Researcher: The target is a nuclear transport factor 2 family protein from a Gemmatimonadota bacterium.

Target sequence: MPNPTTQMTALCRSTALLALLAGNASAQQAAVPTPEVVVQRFVDAANARDANAMALLVAPDAVFERFPGGQIIAQGRDSIRARYARSLPPMPPGWRITVQPRIVEGNLVIDQEHFTGGPPERTQATWMYLVQGGLIRRAWVLDGKAP

Starting minibinder: MKKKKTYKGYVFTAKRVEQIYNVVRSDEYSEYGDDPKGLSSEETDYIADKVFDVLAEELNEEK

Predicted starting complex, target first:
Amino acid sequence: MPNPTTQMTALCRSTALLALLAGNASAQQAAVPTPEVVVQRFVDAANARDANAMALLVAPDAVFERFPGGQIIAQGRDSIRARYARSLPPMPPGWRITVQPRIVEGNLVIDQEHFTGGPPERTQATWMYLVQGGLIRRAWVLDGKAP
Amino acid sequence: MKKKKTYKGYVFTAKRVEQIYNVVRSDEYSEYGDDPKGLSSEETDYIADKVFDVLAEELNEEK
């Protein structure tokens, strides 16, 4: 009898790569990423300067706005894509966002974003994100923190 | 003593209230309680209260 543990582990990883493309789909189809995973992917895409990846993480009708007061920064997936496509490539090569802390409450994620390697007059921003159905539907940047 | 807060019927634990308040204040710079953005303590409290209002409204609509 072949070793079922070794065969299961090795074949499961190789077969599971192929089977995950086909065979594990029913369980994975039901899983929606948590709000904090979606927001982390959004931050990771920003650090990669990948506005297209960022756009795929927002709802088609997403709204980014200032808080309080509600001034619209960008409305709609295409406007959000265009904003980041223009703002991210000019950043210095070492510019990076880190997040600490992150607060998760239901479908809301509050991130204190820290910017290193960029303009010294902008070192942090606090953002709130509403995530529904695995997509960011609204985001607010809190006023009063920019020099 | 920890103080929980209720906004629009949504209850925030005292720990969550402190976490949100500190993020609004951007306190990782301020060992002395000063807001690095130049806001007064009263302005920071006002903004934090408005943040809690929005969070509670959105969280209640999700239920």

Modeller: All structures and binding outcomes here are computed predictions, and none has been measured.

Researcher: The first candidate changes the binder's L to E at position 55. What happens?

Modeller: The modelled interface deteriorates sharply. Binder L55, in the second helix, rests against target L108 and I110, whereas the glutamate version has no reliable placement. Burying a charge among those hydrocarbon side chains is probably too costly.

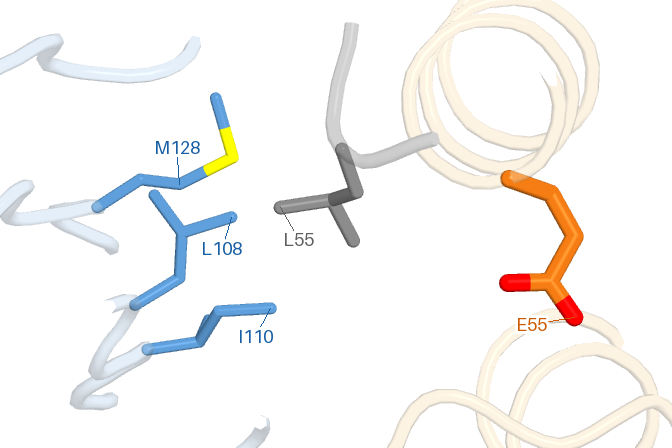
L to E at binder position 55, overlaid on the earlier pose near target L108, I110 and M128, with the old side chain gray, the new orange and the target blue. These views use one predicted model apiece and draw its polar contacts as dashes; the discussion ignores those that don't recur across predictions.

Researcher: Again from the start, what about V to S at position 23, K to W at 37 and L to Y at 39?

Modeller: Together they are predicted to weaken binding greatly, leaving the docking uncertain. Binder V23, in the first helix, packs against target P101, I103 and T126, which a small polar serine may cover poorly. The two loop residues have little contact to lose, but their bulkier replacements could also contribute.

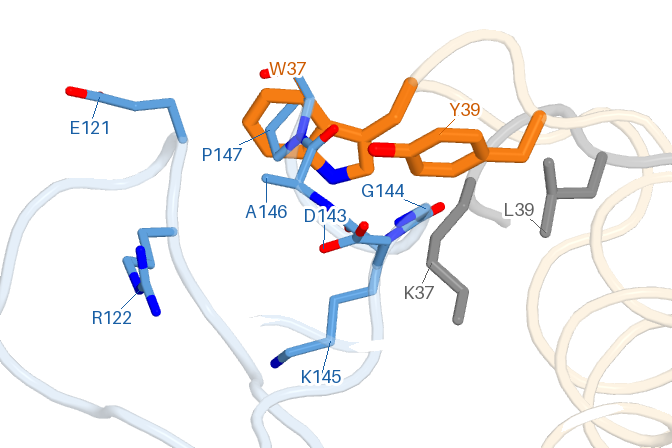
K to W at 37 and L to Y at 39, overlaid on the earlier pose near target E121, R122 and D143 through P147.

Researcher: And E to D at position 62?

Modeller: The score is essentially unchanged, so the starting design stays. The shorter acid, at the end of the binder's second helix, loses a hydrogen bond to target N107, and the pose shifts. That bond appears dispensable.

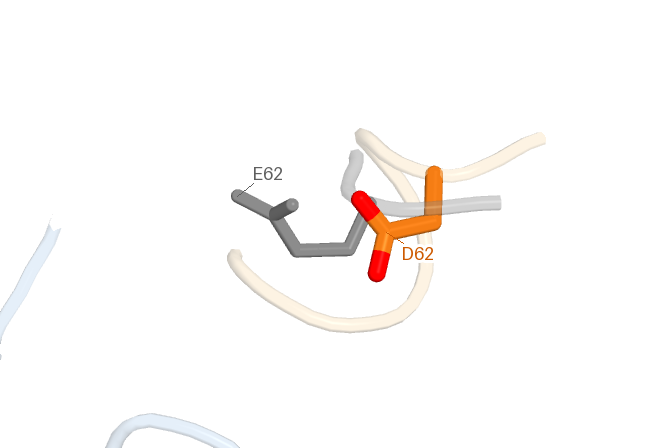
E to D at position 62, with the old binder overlaid on the new pose and no target residue close enough to show.

Researcher: Next come V to G at position 24 and L to K at 59.

Modeller: This candidate is far inferior by the score and has no dependable pose. Binder V24 only grazes target L142, while binder L59 lies against target E105 and L108. Glycine could loosen the first helix, or lysine could spoil the second helix's packing; the effects cannot be separated.

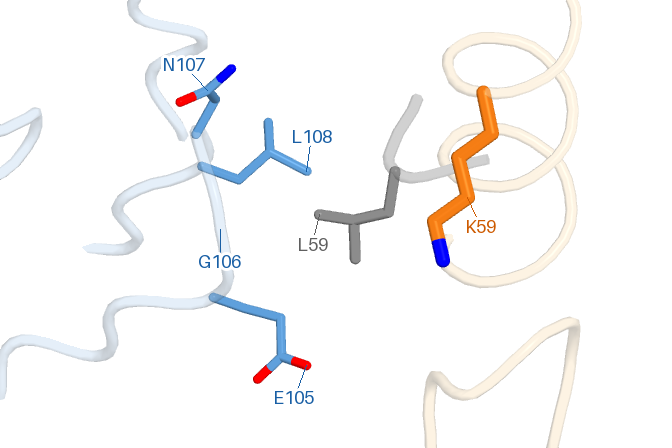
L to K at position 59, overlaid on the earlier pose beside target E105 through L108.

Researcher: How about V to I at position 23, D to S at 45 and L to V at 55?

Modeller: The modelled interface improves, making this the best design so far. Binder I23 keeps the valine's partners, adds target I110 and Q112, and hydrogen-bonds to Q112 through its backbone. Binder V55 retains target L108 but gives up I110, and position 45 has no lasting contact either way. The larger isoleucine plausibly fills its site better, though no mutation is isolated.

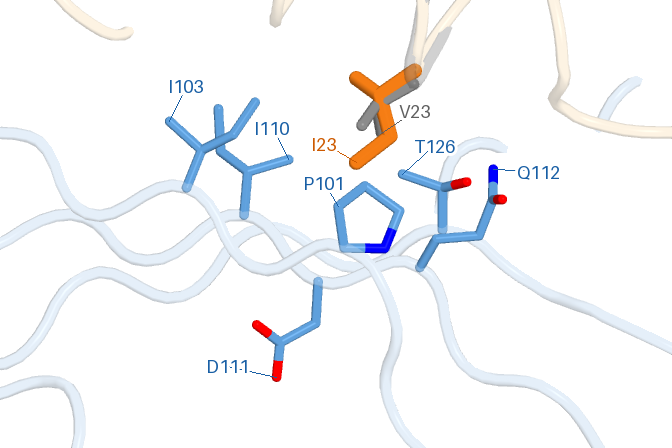
V to I at position 23 among target P101, I103, I110, Q112 and T126.

Researcher: With those three carried forward, what does Q to M at position 19 do?

Modeller: Predicted binding weakens dramatically. Binder Q19, in the first helix, leans on target I103, but with methionine there is no convincing pose. A nonpolar side chain might seem suited to an isoleucine neighbour, and the contacts do not explain the loss.

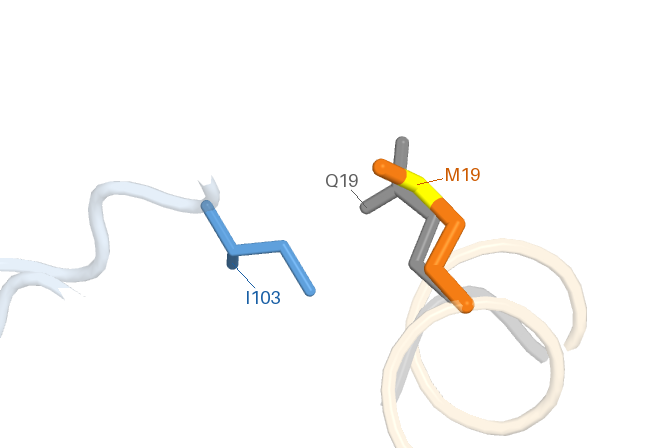
Q to M at position 19 beside target I103.

Researcher: What of Q to V at position 19, V to P at 24 and V to Q at 55?

Modeller: Here the modelled interface deteriorates severely, and the binder's placement is unclear. Each mutation is suspect: valine replaces the glutamine on target I103, proline can disrupt the first helix near target L142, and glutamine brings a polar group to target L108.

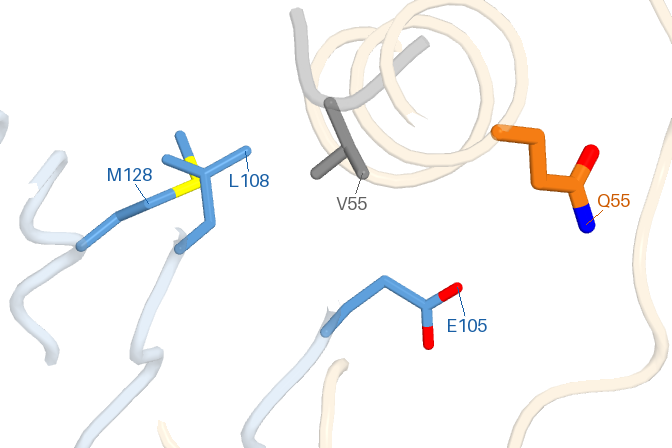
V to Q at position 55, overlaid on the earlier pose near target E105, L108 and M128.

Researcher: Suppose we take I to L at position 23 and S to H at 26.

Modeller: That pair is inferior to the best design so far by the score. Binder L23 keeps most of the isoleucine's contacts but stops packing on target Q112. Binder H26 keeps the backbone hydrogen bond to target Q124 but loses the serine's bond to Q112. Both loosen the hold on the same residue, which may explain the decline.

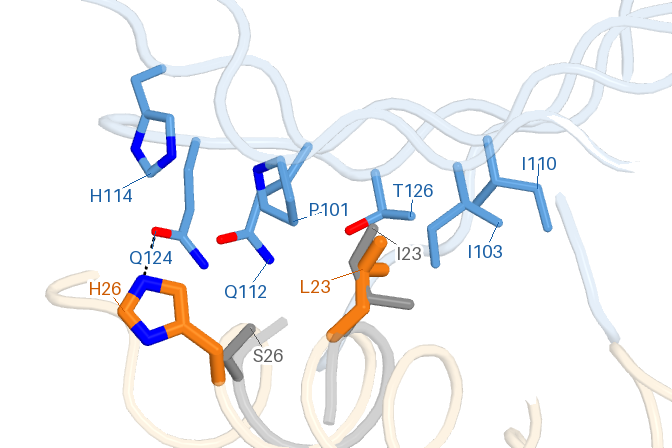
I to L at 23 and S to H at 26, near target P101, I103, I110, Q112, Q124 and T126.

Researcher: Does I to M at position 20 make a difference?

Modeller: It is predicted to weaken binding. This first-helix position still touches target I110, but the pose shifts. Despite some new contacts, binder E58 loses its salt bridge to target R138, binder D27 its hydrogen bond to target T126, and binder Y10 its packing on target E105. Methionine's different shape may reseat the whole binder.

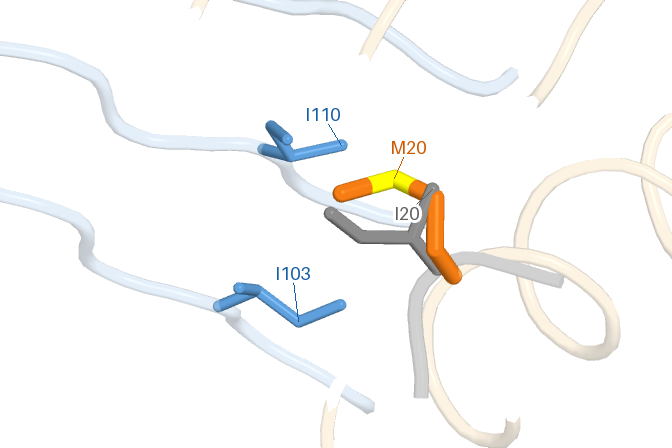
I to M at position 20 beside target I103 and I110.

Researcher: The next candidate has D to A at position 27 and S to H at 30.

Modeller: It is superior by the score and becomes the best design so far. In the binder's loop, A27 trades the aspartate's hydrogen bond to target T126 for packing on target L142. Binder H30 packs against and hydrogen-bonds to target R122, where serine made no stable contact. Either gain could outweigh the few contacts lost elsewhere.

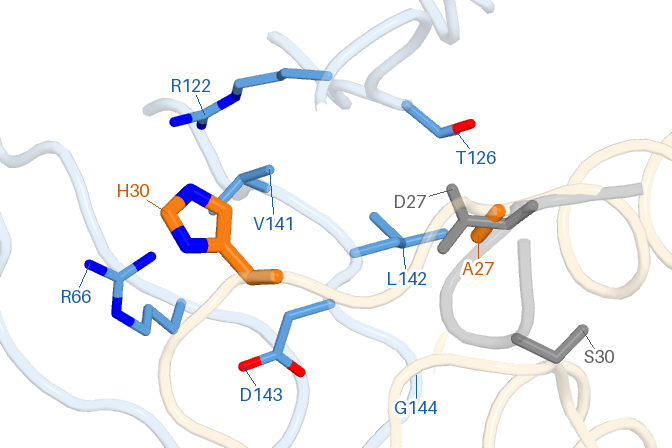
D to A at 27 and S to H at 30, near target R122, T126 and L142.

Researcher: Building on that, what about I to K at position 20 and H to F at 30?

Modeller: The modelled interface deteriorates drastically, with no trustworthy pose. Binder I20 now only brushes target I103 and I110, but lysine would put a charge near them. Phenylalanine keeps a ring at binder position 30 yet cannot form histidine's hydrogen bond to target R122. Either could be responsible.

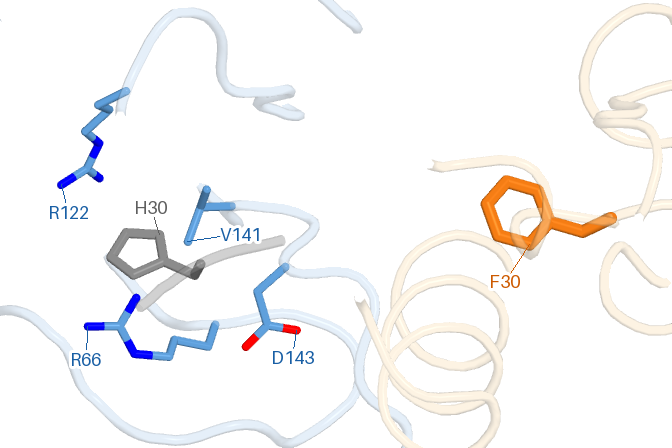
H to F at position 30, overlaid on the earlier pose near target R66, R122, V141 and D143.

Researcher: And Q to G at position 19?

Modeller: By the score, it is inferior. Glycine leaves only a trace of the packing on target I103 and may destabilize the helix. Yet methionine fares worse still, so side-chain bulk alone does not explain the preference for glutamine.

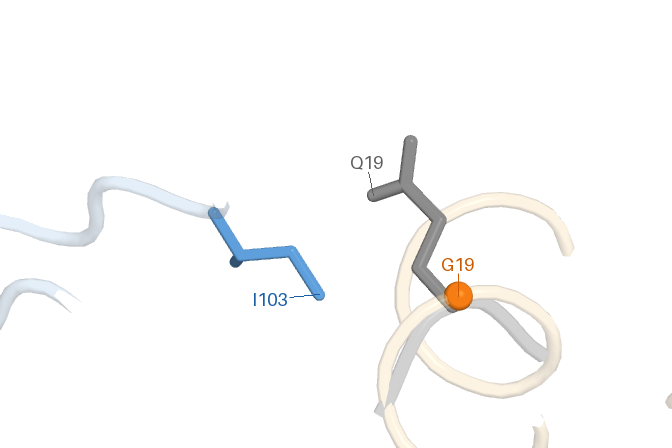
Q to G at position 19 beside target I103.

Researcher: Now consider Y to L at position 10, I to E at 23 and K to Y at 50.

Modeller: Binding is predicted to weaken substantially, and the docking becomes unreliable. Leucine cannot make the hydrogen bond from the binder's strand residue Y10 to target E105. Glutamate introduces charge into the largely nonpolar site around target I103 and I110, and tyrosine replaces a lysine lying against target F67 and P68. Their shares of the loss are unknown.

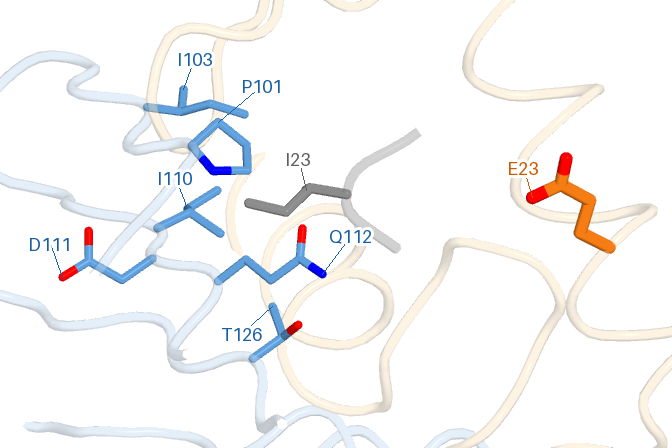
I to E at position 23, overlaid on the earlier pose among target P101, I103, I110, D111, Q112 and T126.

Researcher: What does L to F at position 39 give?

Modeller: The mutation is predicted to strengthen binding, so this is now the best design so far. In the binder's loop, leucine reaches only target G144, while phenylalanine spreads across L142, D143 and G144. Binder H30 and P36 also gain packing on target E121, although some contacts elsewhere lapse. The broad ring probably helps seat the loop. Tyrosine appeared here only alongside other mutations, so that loss is no verdict against rings.

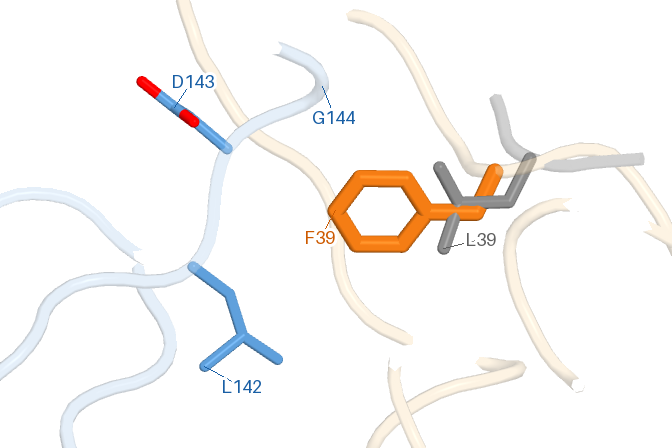
L to F at position 39 against target L142, D143 and G144.

Researcher: Keeping that, how do D to I at position 34, Y to D at 46 and K to A at 50 fare?

Modeller: The modelled interface deteriorates. In the binder's second helix, D46 loses the tyrosine's packing on target P68 and P147, and A50 keeps target F67 but not P68. Loop position 34 loses only a faint touch on target E121. Uncovering the prolines seems the likeliest cost.

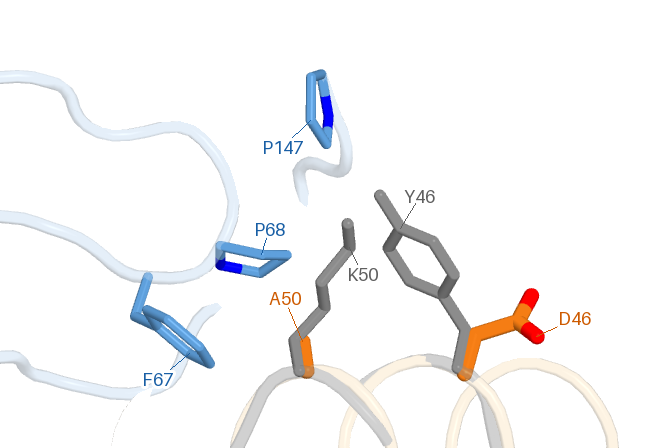
K to A at 50 and Y to D at 46, near target F67, P68 and P147.

Researcher: What about K to F at position 2, G to P at 38 and I to V at 47?

Modeller: This combination comes out inferior by the score. Binder positions 2 and 38 have no persistent target contact before or after, and V47, in the second helix, still meets target F67, P68 and L142. Elsewhere some packing is gained, but backbone hydrogen bonds from the binder to target Q112 and Q124 disappear. Proline might reshape the loop, though the local contacts offer no clear explanation.

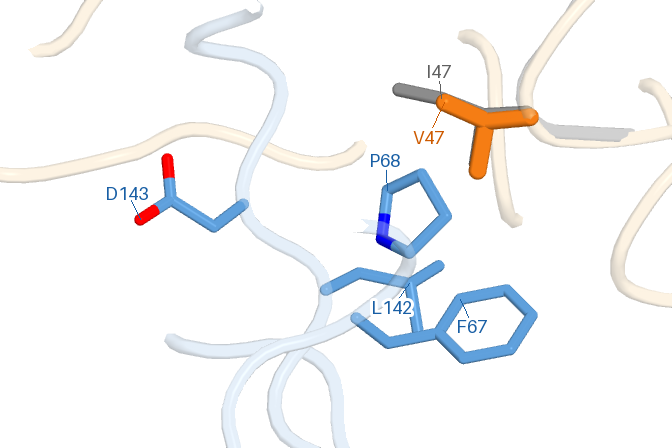
I to V at position 47 near target F67, P68, L142 and D143.

Researcher: And I to E at position 47 with E to F at 58?

Modeller: The predicted weakening of binding is large. Binder E47 keeps target P68 but loses F67 and L142. Further along the helix, binder F58 keeps target L130 and gains W140, but gives up L108 and the salt bridge to R138. The pair apparently puts charge where nonpolar packing fits and removes it where it has a partner.

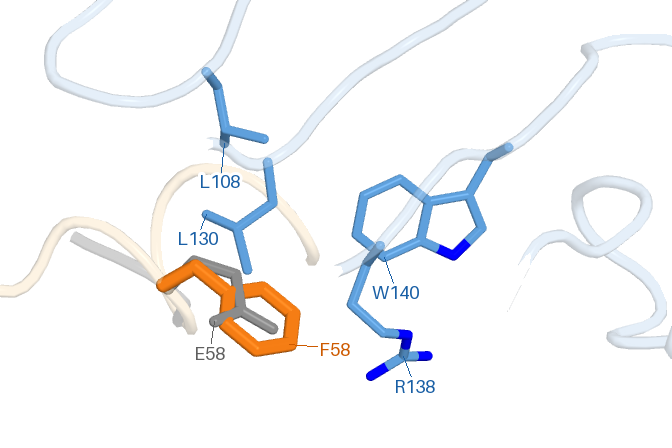
E to F at position 58 among target L108, L130, R138 and W140.

Researcher: Which design is best overall, and what does this target want?

Modeller: It is the candidate that introduced F39, also carrying I23, A27, H30, S45 and V55. It is far superior to the start by the score, with a confidently predicted interface.

Final sequence: MKKKKTYKGYVFTAKRVEQIYNIVRSAEYHEYGDDPKGFSSEETSYIADKVFDVVAEELNEEK

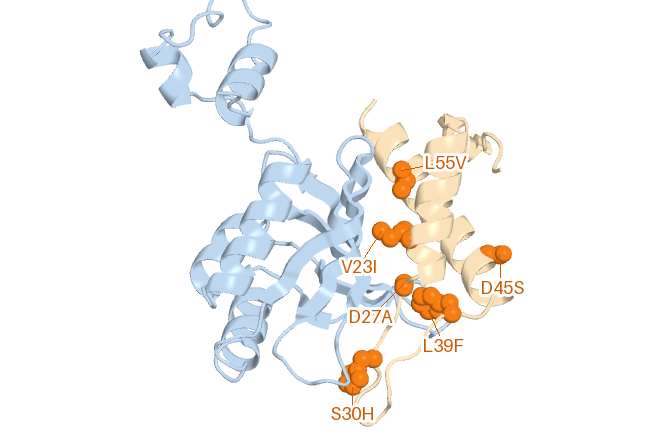
The final complex, with the target pale blue, the binder pale orange and side chains that differ from the start as orange spheres.

The predictions favor nonpolar side chains against the target's strands: binder I23 at target P101, I103 and I110, binder I47, V51 and V54 around target F67, and binder V55 at target L108. They also favor rings at the margins, with binder F39 along target L142 to G144, Y46 on the target's prolines and H30 at target R122.

Around that core, the model retains polar partners: binder Y10 and R16 for target E105, binder S26 for target Q112, and binder E58 for target R138. It prefers keeping binder Q19 and I20, while the hydrogen bond from binder E62 seems optional.

The predictions disfavor an acid at binder position 55. Since the remaining evidence comes from combined mutations, they argue more tentatively against charge at 20, 23, 47 or 59, and against glycine or proline at 24.